# Substitutions in a minibinder against the LTE1 Ras-GEF domain

The target is the Ras-GEF domain of the guanine nucleotide exchange factor LTE1 from Candida glabrata.

Target sequence: ESKDVAQQFTLIEREILSEIDWKDLLDIKLLYKGPNLTSWLQLLIQNQEFTGIDLAVARFNLTVDWAISEIVLTTDLKMRRNTIERFIHVAEHCRKLQNFNTMMQIILALNSVVVQKFTEAWRLIEPGDMLLWEDLRKIPALDWNYHALRTMMKTVDPLKGCIPFIVVYLSDLTINSEKNTWIVEKRVVNYSKFSTCVQIVKNFIQKVQWSSFYDIIPIQELLSKCIYISSLSQDEIEHLTA

Starting minibinder sequence: SSEDESKFASAFMRLMKARRKARKDPSAKKERDEALEEFLKQTKKLGGPDFKGLREIFMEYLRS

Folding the sequences together gives this model.
Amino acid sequence: ESKDVAQQFTLIEREILSEIDWKDLLDIKLLYKGPNLTSWLQLLIQNQEFTGIDLAVARFNLTVDWAISEIVLTTDLKMRRNTIERFIHVAEHCRKLQNFNTMMQIILALNSVVVQKFTEAWRLIEPGDMLLWEDLRKIPALDWNYHALRTMMKTVDPLKGCIPFIVVYLSDLTINSEKNTWIVEKRVVNYSKFSTCVQIVKNFIQKVQWSSFYDIIPIQELLSKCIYISSLSQDEIEHLTA
Amino acid sequence: SSEDESKFASAFMRLMKARRKARKDPSAKKERDEALEEFLKQTKKLGGPDFKGLREIFMEYLRS
């Protein structure tokens, strides 16, 4: 069930959010570019130190690649169409759960060049599901710096739970970190830079606190499968889609 | 197996909880280390990342 998958992914996202320390947000140093990990779980078992941000980024990217890989591996046209439809349903359930992070992972996978090239499968999508997809794909549209998504996150019902779209916060913190520390070097501090940083971190932490309101019952076997996802390498994708 | 998958999920949740506790309370480091050992054991039982085998099972569930 796509609803059950969205729920189990949301439980996992909540665990990952609890690994993020506000101190790590103040001085973002990402290890993601360094590890050539095929599984995000390798961070948990390796001897190398990592942050909760590293874990969140690794999971985010793996889930995108996992969804692409599942569609690529499903070579039967009708079954591929069904798989795309199931991912549309997962993304819609994530939206309703206010799990914006997983929702975006699936939307990005469906919008990938690799997946979009399966034009015959897309042509066969049920009209109702295509309408859902058209609504979903507009959320990360290239308008005003993710305006639609930011608006959705501002209007969440806290009592339903929330998993924020982490990338937006990381982007905002990175952009802010590039501002000058001094308006006049070592004489006048750029208070706006500090104030903006505090506001971004405070907003993120508030959303993380709302993740505790989810009332989701684990389905242990499905949860295990959602934890233990993996992806094809880029070479494998190129081979299977040549 | 179904039992092995349930144990894996439980071990993961135990590890994440123990990691949170140990960050706040250094005396909980032993419990975290025990949870990590159990998680490694359960990961080994599932054969590590086996995309193809787990893909078959997961795709059937996803499609249902």

All structures and outcomes below are computed predictions rather than measurements, and real binding may differ.

## The three helices and the loop near target Tyr228

The first variant modeled is E5Y+M16L+M59Y, and it appears to leave binding about the same, so the starting design remains the baseline. Binder Tyr5 packs against target Lys225, giving up the salt bridge Glu5 makes there but removing a like charge beside target Glu221. Binder Leu16 loses target Leu44, and binder Tyr59 loses target Glu70 and Thr83. The pose also shifts, which obscures individual effects.

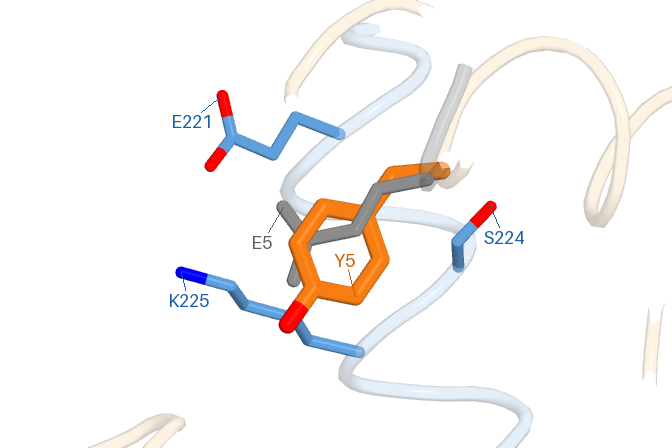
E5Y beside target Glu221, Ser224 and Lys225, with the old side chain gray, the new one orange and target residues blue. Dashes in these pictures mark polar contacts in a single prediction; the text goes by what most predictions agree on, which may be fewer bonds.

Relative to the baseline, F39W+F51N is predicted to favor complex formation, and both substitutions carry forward. Binder Trp39 keeps target Leu41 and trades Ile45 for Leu44 on the same hydrophobic patch. In the binder's loop, Phe51 only grazes target Ser230, whereas Asn51 lies against target Tyr228 and makes a backbone hydrogen bond to it. Either change could explain the gain.

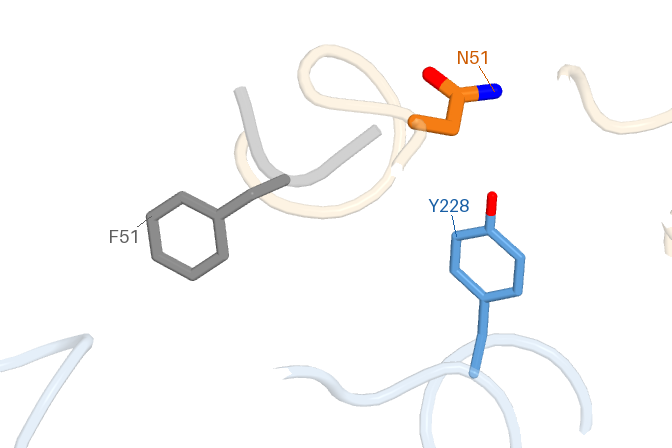
F51N beside target Tyr228, with the old binder laid onto the new pose.

The L15V+D50M form is expected to grip the target about as tightly, and the baseline stays. Binder position 15 makes no lasting contact as leucine or valine. Binder Met50 keeps the backbone hydrogen bond to target Tyr228, which needs no particular side chain, and adds contact with target Ser230 without evident benefit.

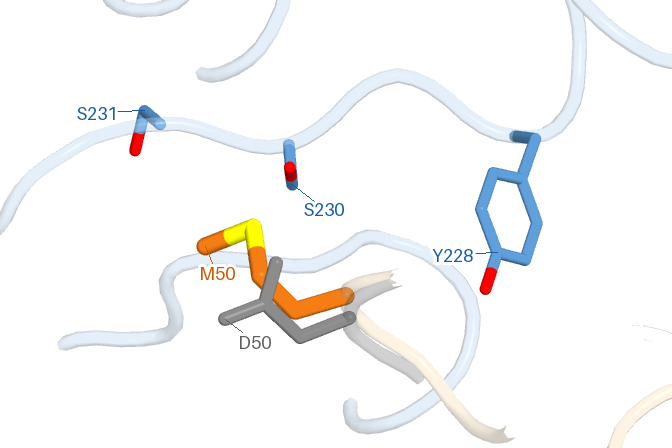
D50M beside target Tyr228, Ser230 and Ser231.

## Charged contacts on helices 1 and 3

With M16H+R19F+R63Y, predicted binding suffers badly, and the variant is dropped. Its pose is too uncertain to interpret. In the baseline, binder Met16 rests on target Glu15, Ile16, Glu19 and Leu55, binder Arg19 forms a salt bridge with target Glu19, and binder Arg63 hydrogen-bonds to target Thr83. Rigid rings may be poor replacements for these long, flexible side chains.

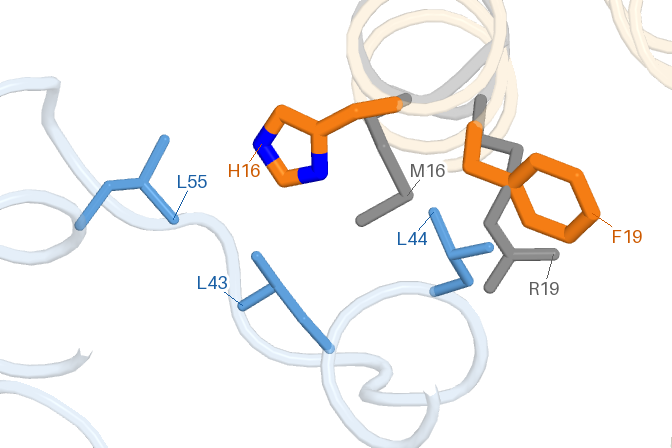
M16H+R19F near target Leu43, Leu44 and Leu55, with the old binder laid onto the new pose.

The E5K+L15W substitutions severely compromise computed affinity and are not kept. No reliable pose emerges. Lysine at binder position 5 would turn attraction to target Lys225 into repulsion, though it could suit target Glu221. The bulk of binder Trp15 might also interfere, so the cause is unresolved.

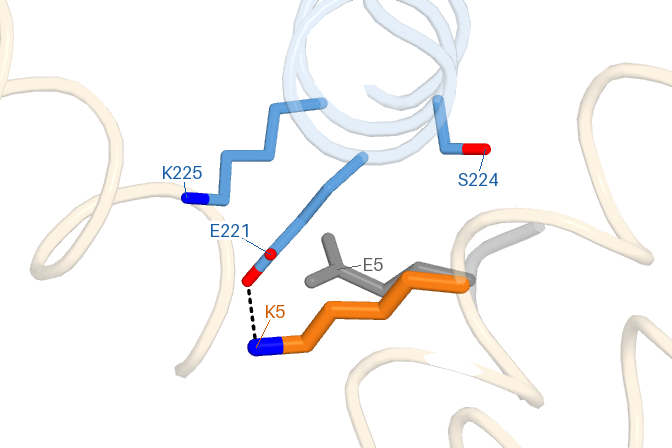
E5K beside target Glu221, Ser224 and Lys225.

The E5S+S10E+R23K variant is predicted to leave the binder far less able to bind, and the baseline holds. Binder Ser5 loses the salt bridge and packing with target Lys225, and binder Glu10 lacks the serine's hydrogen bond to target Gln220. Binder Lys23 still pairs with target Asp24 but releases the backbone of target Ser18. Binder Ser2 and Ser6 lose hydrogen bonds too, suggesting that the start of helix 1 loosens.

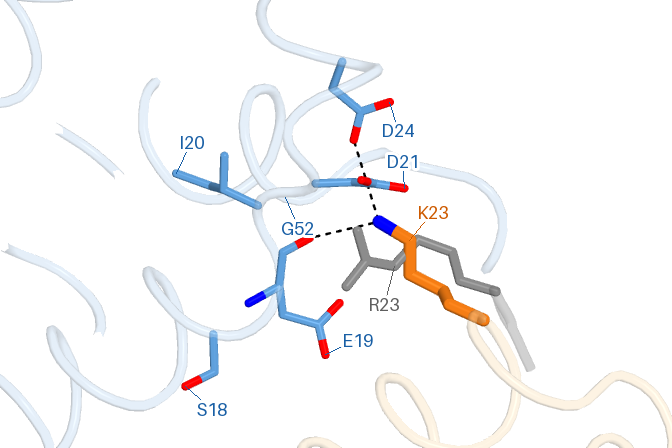
R23K among target Ser18, Glu19, Asp21 and Asp24.

## Along the target helix from Gln220 to Tyr228

Modeled next is M13N+I57E+Y61M, which probably impairs binding and is set aside. Binder Met13 lies against target Glu15 and Leu223, while the shorter, polar Asn13 only skims that glutamate. Binder Met61 keeps target Leu222 but loses the tyrosine's contacts with target Asp4 and Val5. These losses may outweigh a new salt bridge from binder Glu57 to target Lys225.

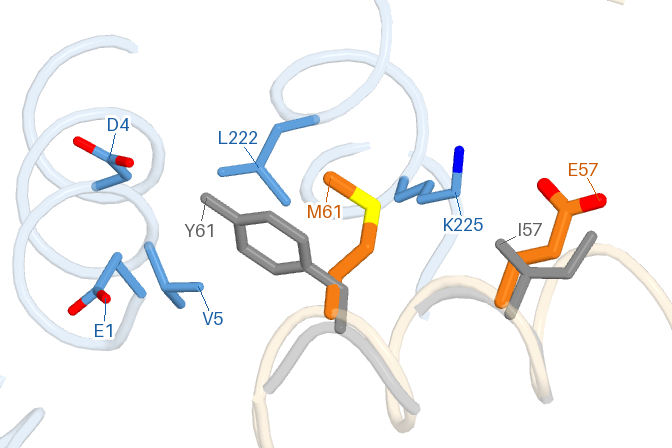
I57E+Y61M near target Glu1, Asp4, Val5, Leu222 and Lys225.

Against the baseline, A9H+G48W is predicted to strongly disfavor complex formation, and neither substitution is kept. The binder cannot be placed with confidence. Its Ala9 normally sits against target Leu223 and Ser224, and its Gly48 makes a backbone hydrogen bond to target Tyr228. Large rings may not fit at such close approaches, and the loop may need glycine's flexibility.

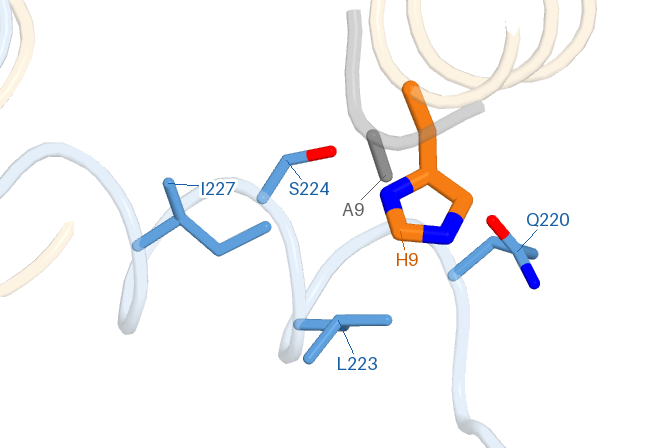
A9H beside target Gln220, Leu223, Ser224 and Ile227.

The E5D+W39F form is computed to hold the target about as tightly, leaving the baseline unchanged. Binder Asp5 preserves the salt bridge with target Lys225, and binder Phe39 keeps target Leu41 while exchanging Leu44 for Ile45. A shorter acid and a smaller ring both seem adequate, which hints that tryptophan contributes little to the earlier F39W+F51N gain.

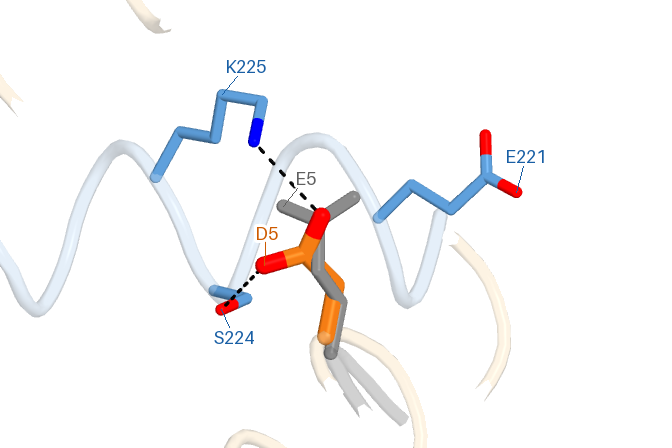
E5D beside target Glu221, Ser224 and Lys225.

For A9P+W39F+L54Q, modeled binding probably suffers, so the baseline stands. Binder Pro9 retains the alanine's contacts, but proline may distort helix 1, and binder Ser2 does lose target Glu221. Binder Gln54 keeps target Tyr228 but loses the leucine's contact with target Lys225. Binder Phe39 remains on the hydrophobic patch.

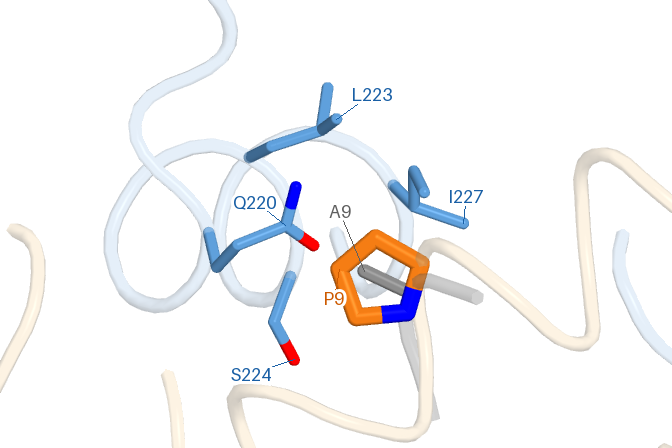
A9P beside target Gln220, Leu223, Ser224 and Ile227.

## Helices 2 and 3 and their neighbors

The L15Y+Y61N+R63Q substitutions sharply reduce predicted affinity and are discarded. Binder Asn61 no longer reaches target Asp4 or Val5. Binder Gln63 only brushes target Asn82 and Arg86, losing the arginine's hydrogen bonds and its packing against target Met79 and Thr83. A new hydrogen bond from binder Tyr15 to the backbone of target Leu44 apparently cannot offset the losses on helix 3.

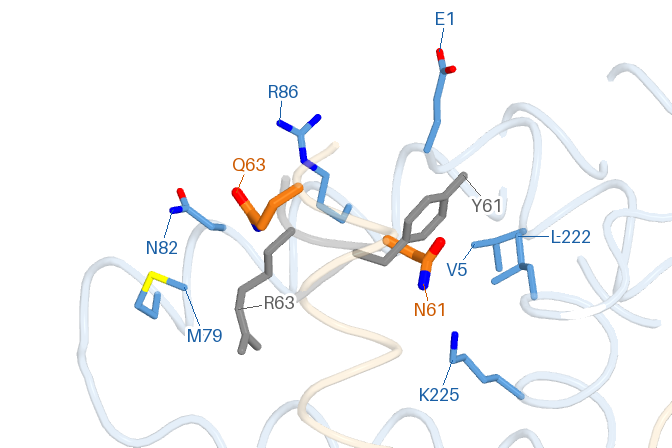
Y61N+R63Q near target Val5, Met79, Asn82, Arg86 and Leu222.

The L40K+K52R+I57E variant is expected to leave the binder better able to bind, and it becomes the baseline. Binder Lys40 touches target Ile45 as leucine does, and binder position 52 has no stable partner before or after. Binder Glu57 replaces simple packing against target Lys225 with a salt bridge. That charge pairing is a plausible, though not isolated, source of the gain, and it points to M13N or Y61M as the liability in the earlier variant containing I57E.

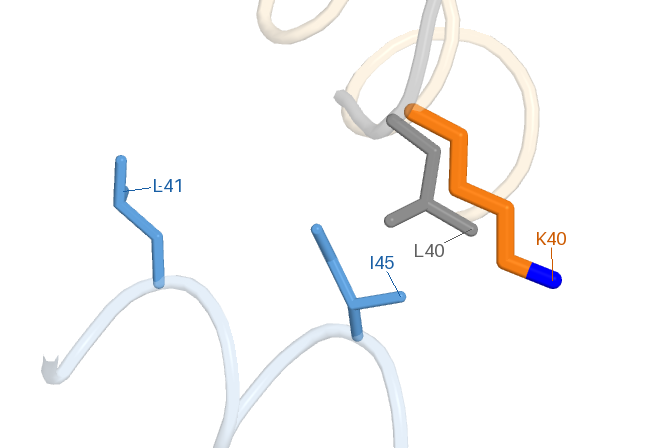
L40K beside target Leu41 and Ile45.

The variant modeled here is D4A+L54I+F58L, which appears to leave binding largely unaffected and is not adopted. Binder position 4 stays out of the interface, and binder Ile54 keeps target Lys225 and Tyr228. Binder Leu58 holds target Trp66, Lys225 and Cys226 but loses Val5, Leu222 and Ile229. Filling part of this mostly hydrophobic site may be enough.

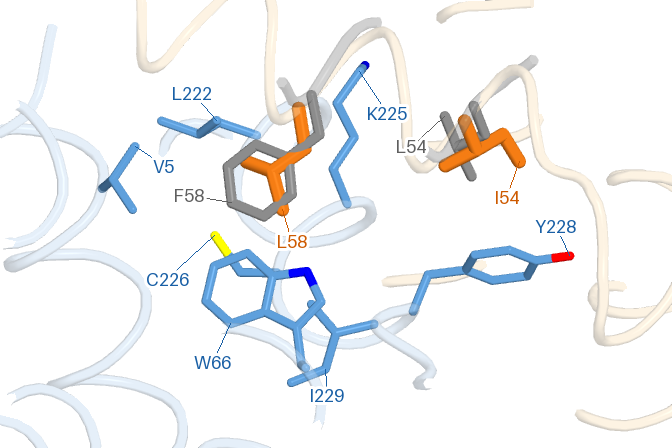
L54I+F58L among target Trp66, Leu222, Lys225, Cys226 and Tyr228.

Compared with the baseline, S6V+W39F+N51S is predicted to favor complex formation, and all three substitutions carry forward. Binder Val6 stays against target Gln220 and binder Ser51 against target Tyr228, though each loses a backbone hydrogen bond. Binder Phe39 keeps target Leu44 and trades Leu41 for Ile45. Elsewhere, binder Ala9 gains target Gln220 and binder Phe12 gains target Glu15. Helix 1 may sit better, but the contacts give no clear explanation.

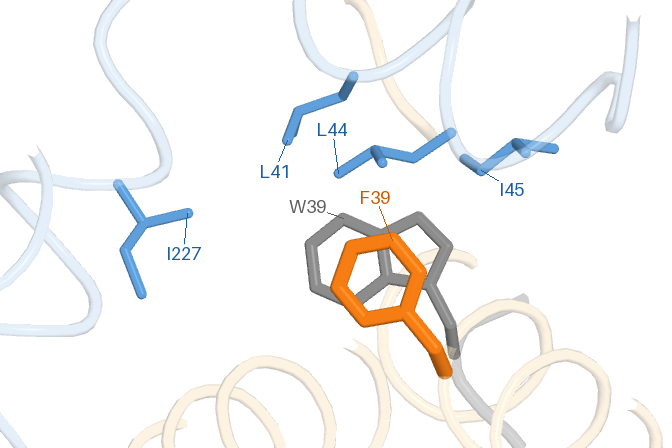
W39F beside target Leu41, Leu44, Ile45 and Ile227.

## Around target Glu15, Glu19 and Thr83

The R19I+D50S+R63K form is expected to grip the target less tightly and is dropped. Binder Ile19 loses the arginine's salt bridge with target Glu19 and its contact with target Phe50. Binder Ser50 still hydrogen-bonds to target Gln42, as binder Lys63 does to target Thr74 and Thr83, although its backbone bond to target Asn82 is gone. The lost charge at binder position 19 seems the likeliest cause.

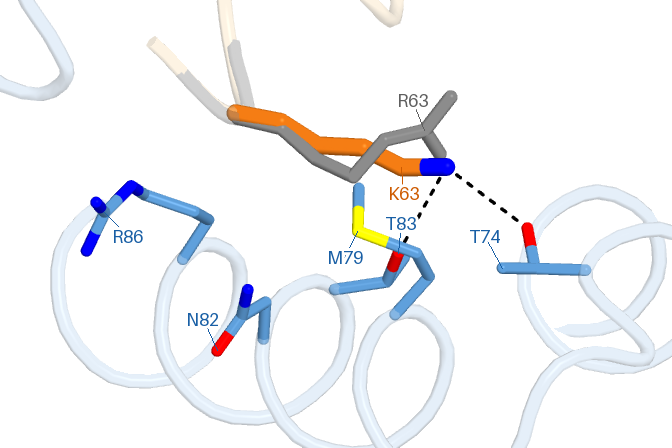
R63K near target Thr74, Asn82, Thr83 and Arg86.

With F12L+M13T+D50S, computed binding suffers slightly, and the baseline is retained. Binder Phe12 spans target Glu15, Trp40, Leu44 and Ile227, whereas leucine reaches only the last of these. Binder Thr13 loses target Glu15 and Leu223, while binder Ser50 again keeps target Gln42. The smaller helix 1 side chains probably leave this surface underpacked.

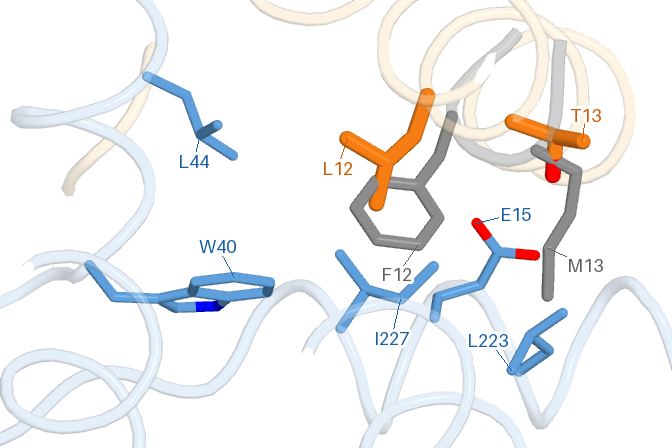
F12L+M13T among target Glu15, Trp40, Leu44, Leu223 and Ile227.

## The whole interface

The best design differs from the start by S6V+L40K+F51S+K52R+I57E. It is predicted to bind far better than the start, with a confidently modeled interface.

Final sequence: SSEDEVKFASAFMRLMKARRKARKDPSAKKERDEALEEFKKQTKKLGGPDSRGLREEFMEYLRS

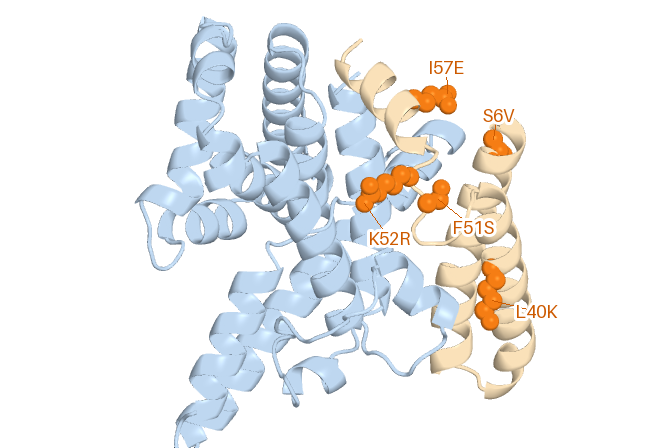
The final complex, with the target pale blue, the binder pale orange and side chains that differ from the start as orange spheres.

On binder helix 1, the predictions favor a small Ala9 surrounded by large hydrophobic residues: Phe8, Phe12, Met13 and Met16. Beyond them, binder Arg19, Arg20 and Arg23 complement target Glu15 and Glu19. At binder position 5, either acid pairs with target Lys225, and tyrosine seems tolerated.

On helix 2 and the loop, they favor an aromatic residue at binder position 39 against the patch around target Leu44, and a small polar residue at binder position 51 beside target Tyr228. In the final design, binder Arg52 also reaches target Glu236.

On helix 3, they favor hydrophobic residues at binder positions 54, 58 and 62, with salt bridges from binder Arg55 to target Glu70 and from binder Glu57 to target Lys225. Binder Tyr61 and Arg63 both pack and hydrogen-bond at the helix end.

Because every variant combines substitutions, these preferences are inferences, and those at unchanged positions rest on contacts alone. Within that limit, the predictions favor binders that avoid bulk at positions 9 and 48, proline at 9, lysine or serine at 5, an uncharged residue at 19, and short side chains at 12, 13, 61 and 63.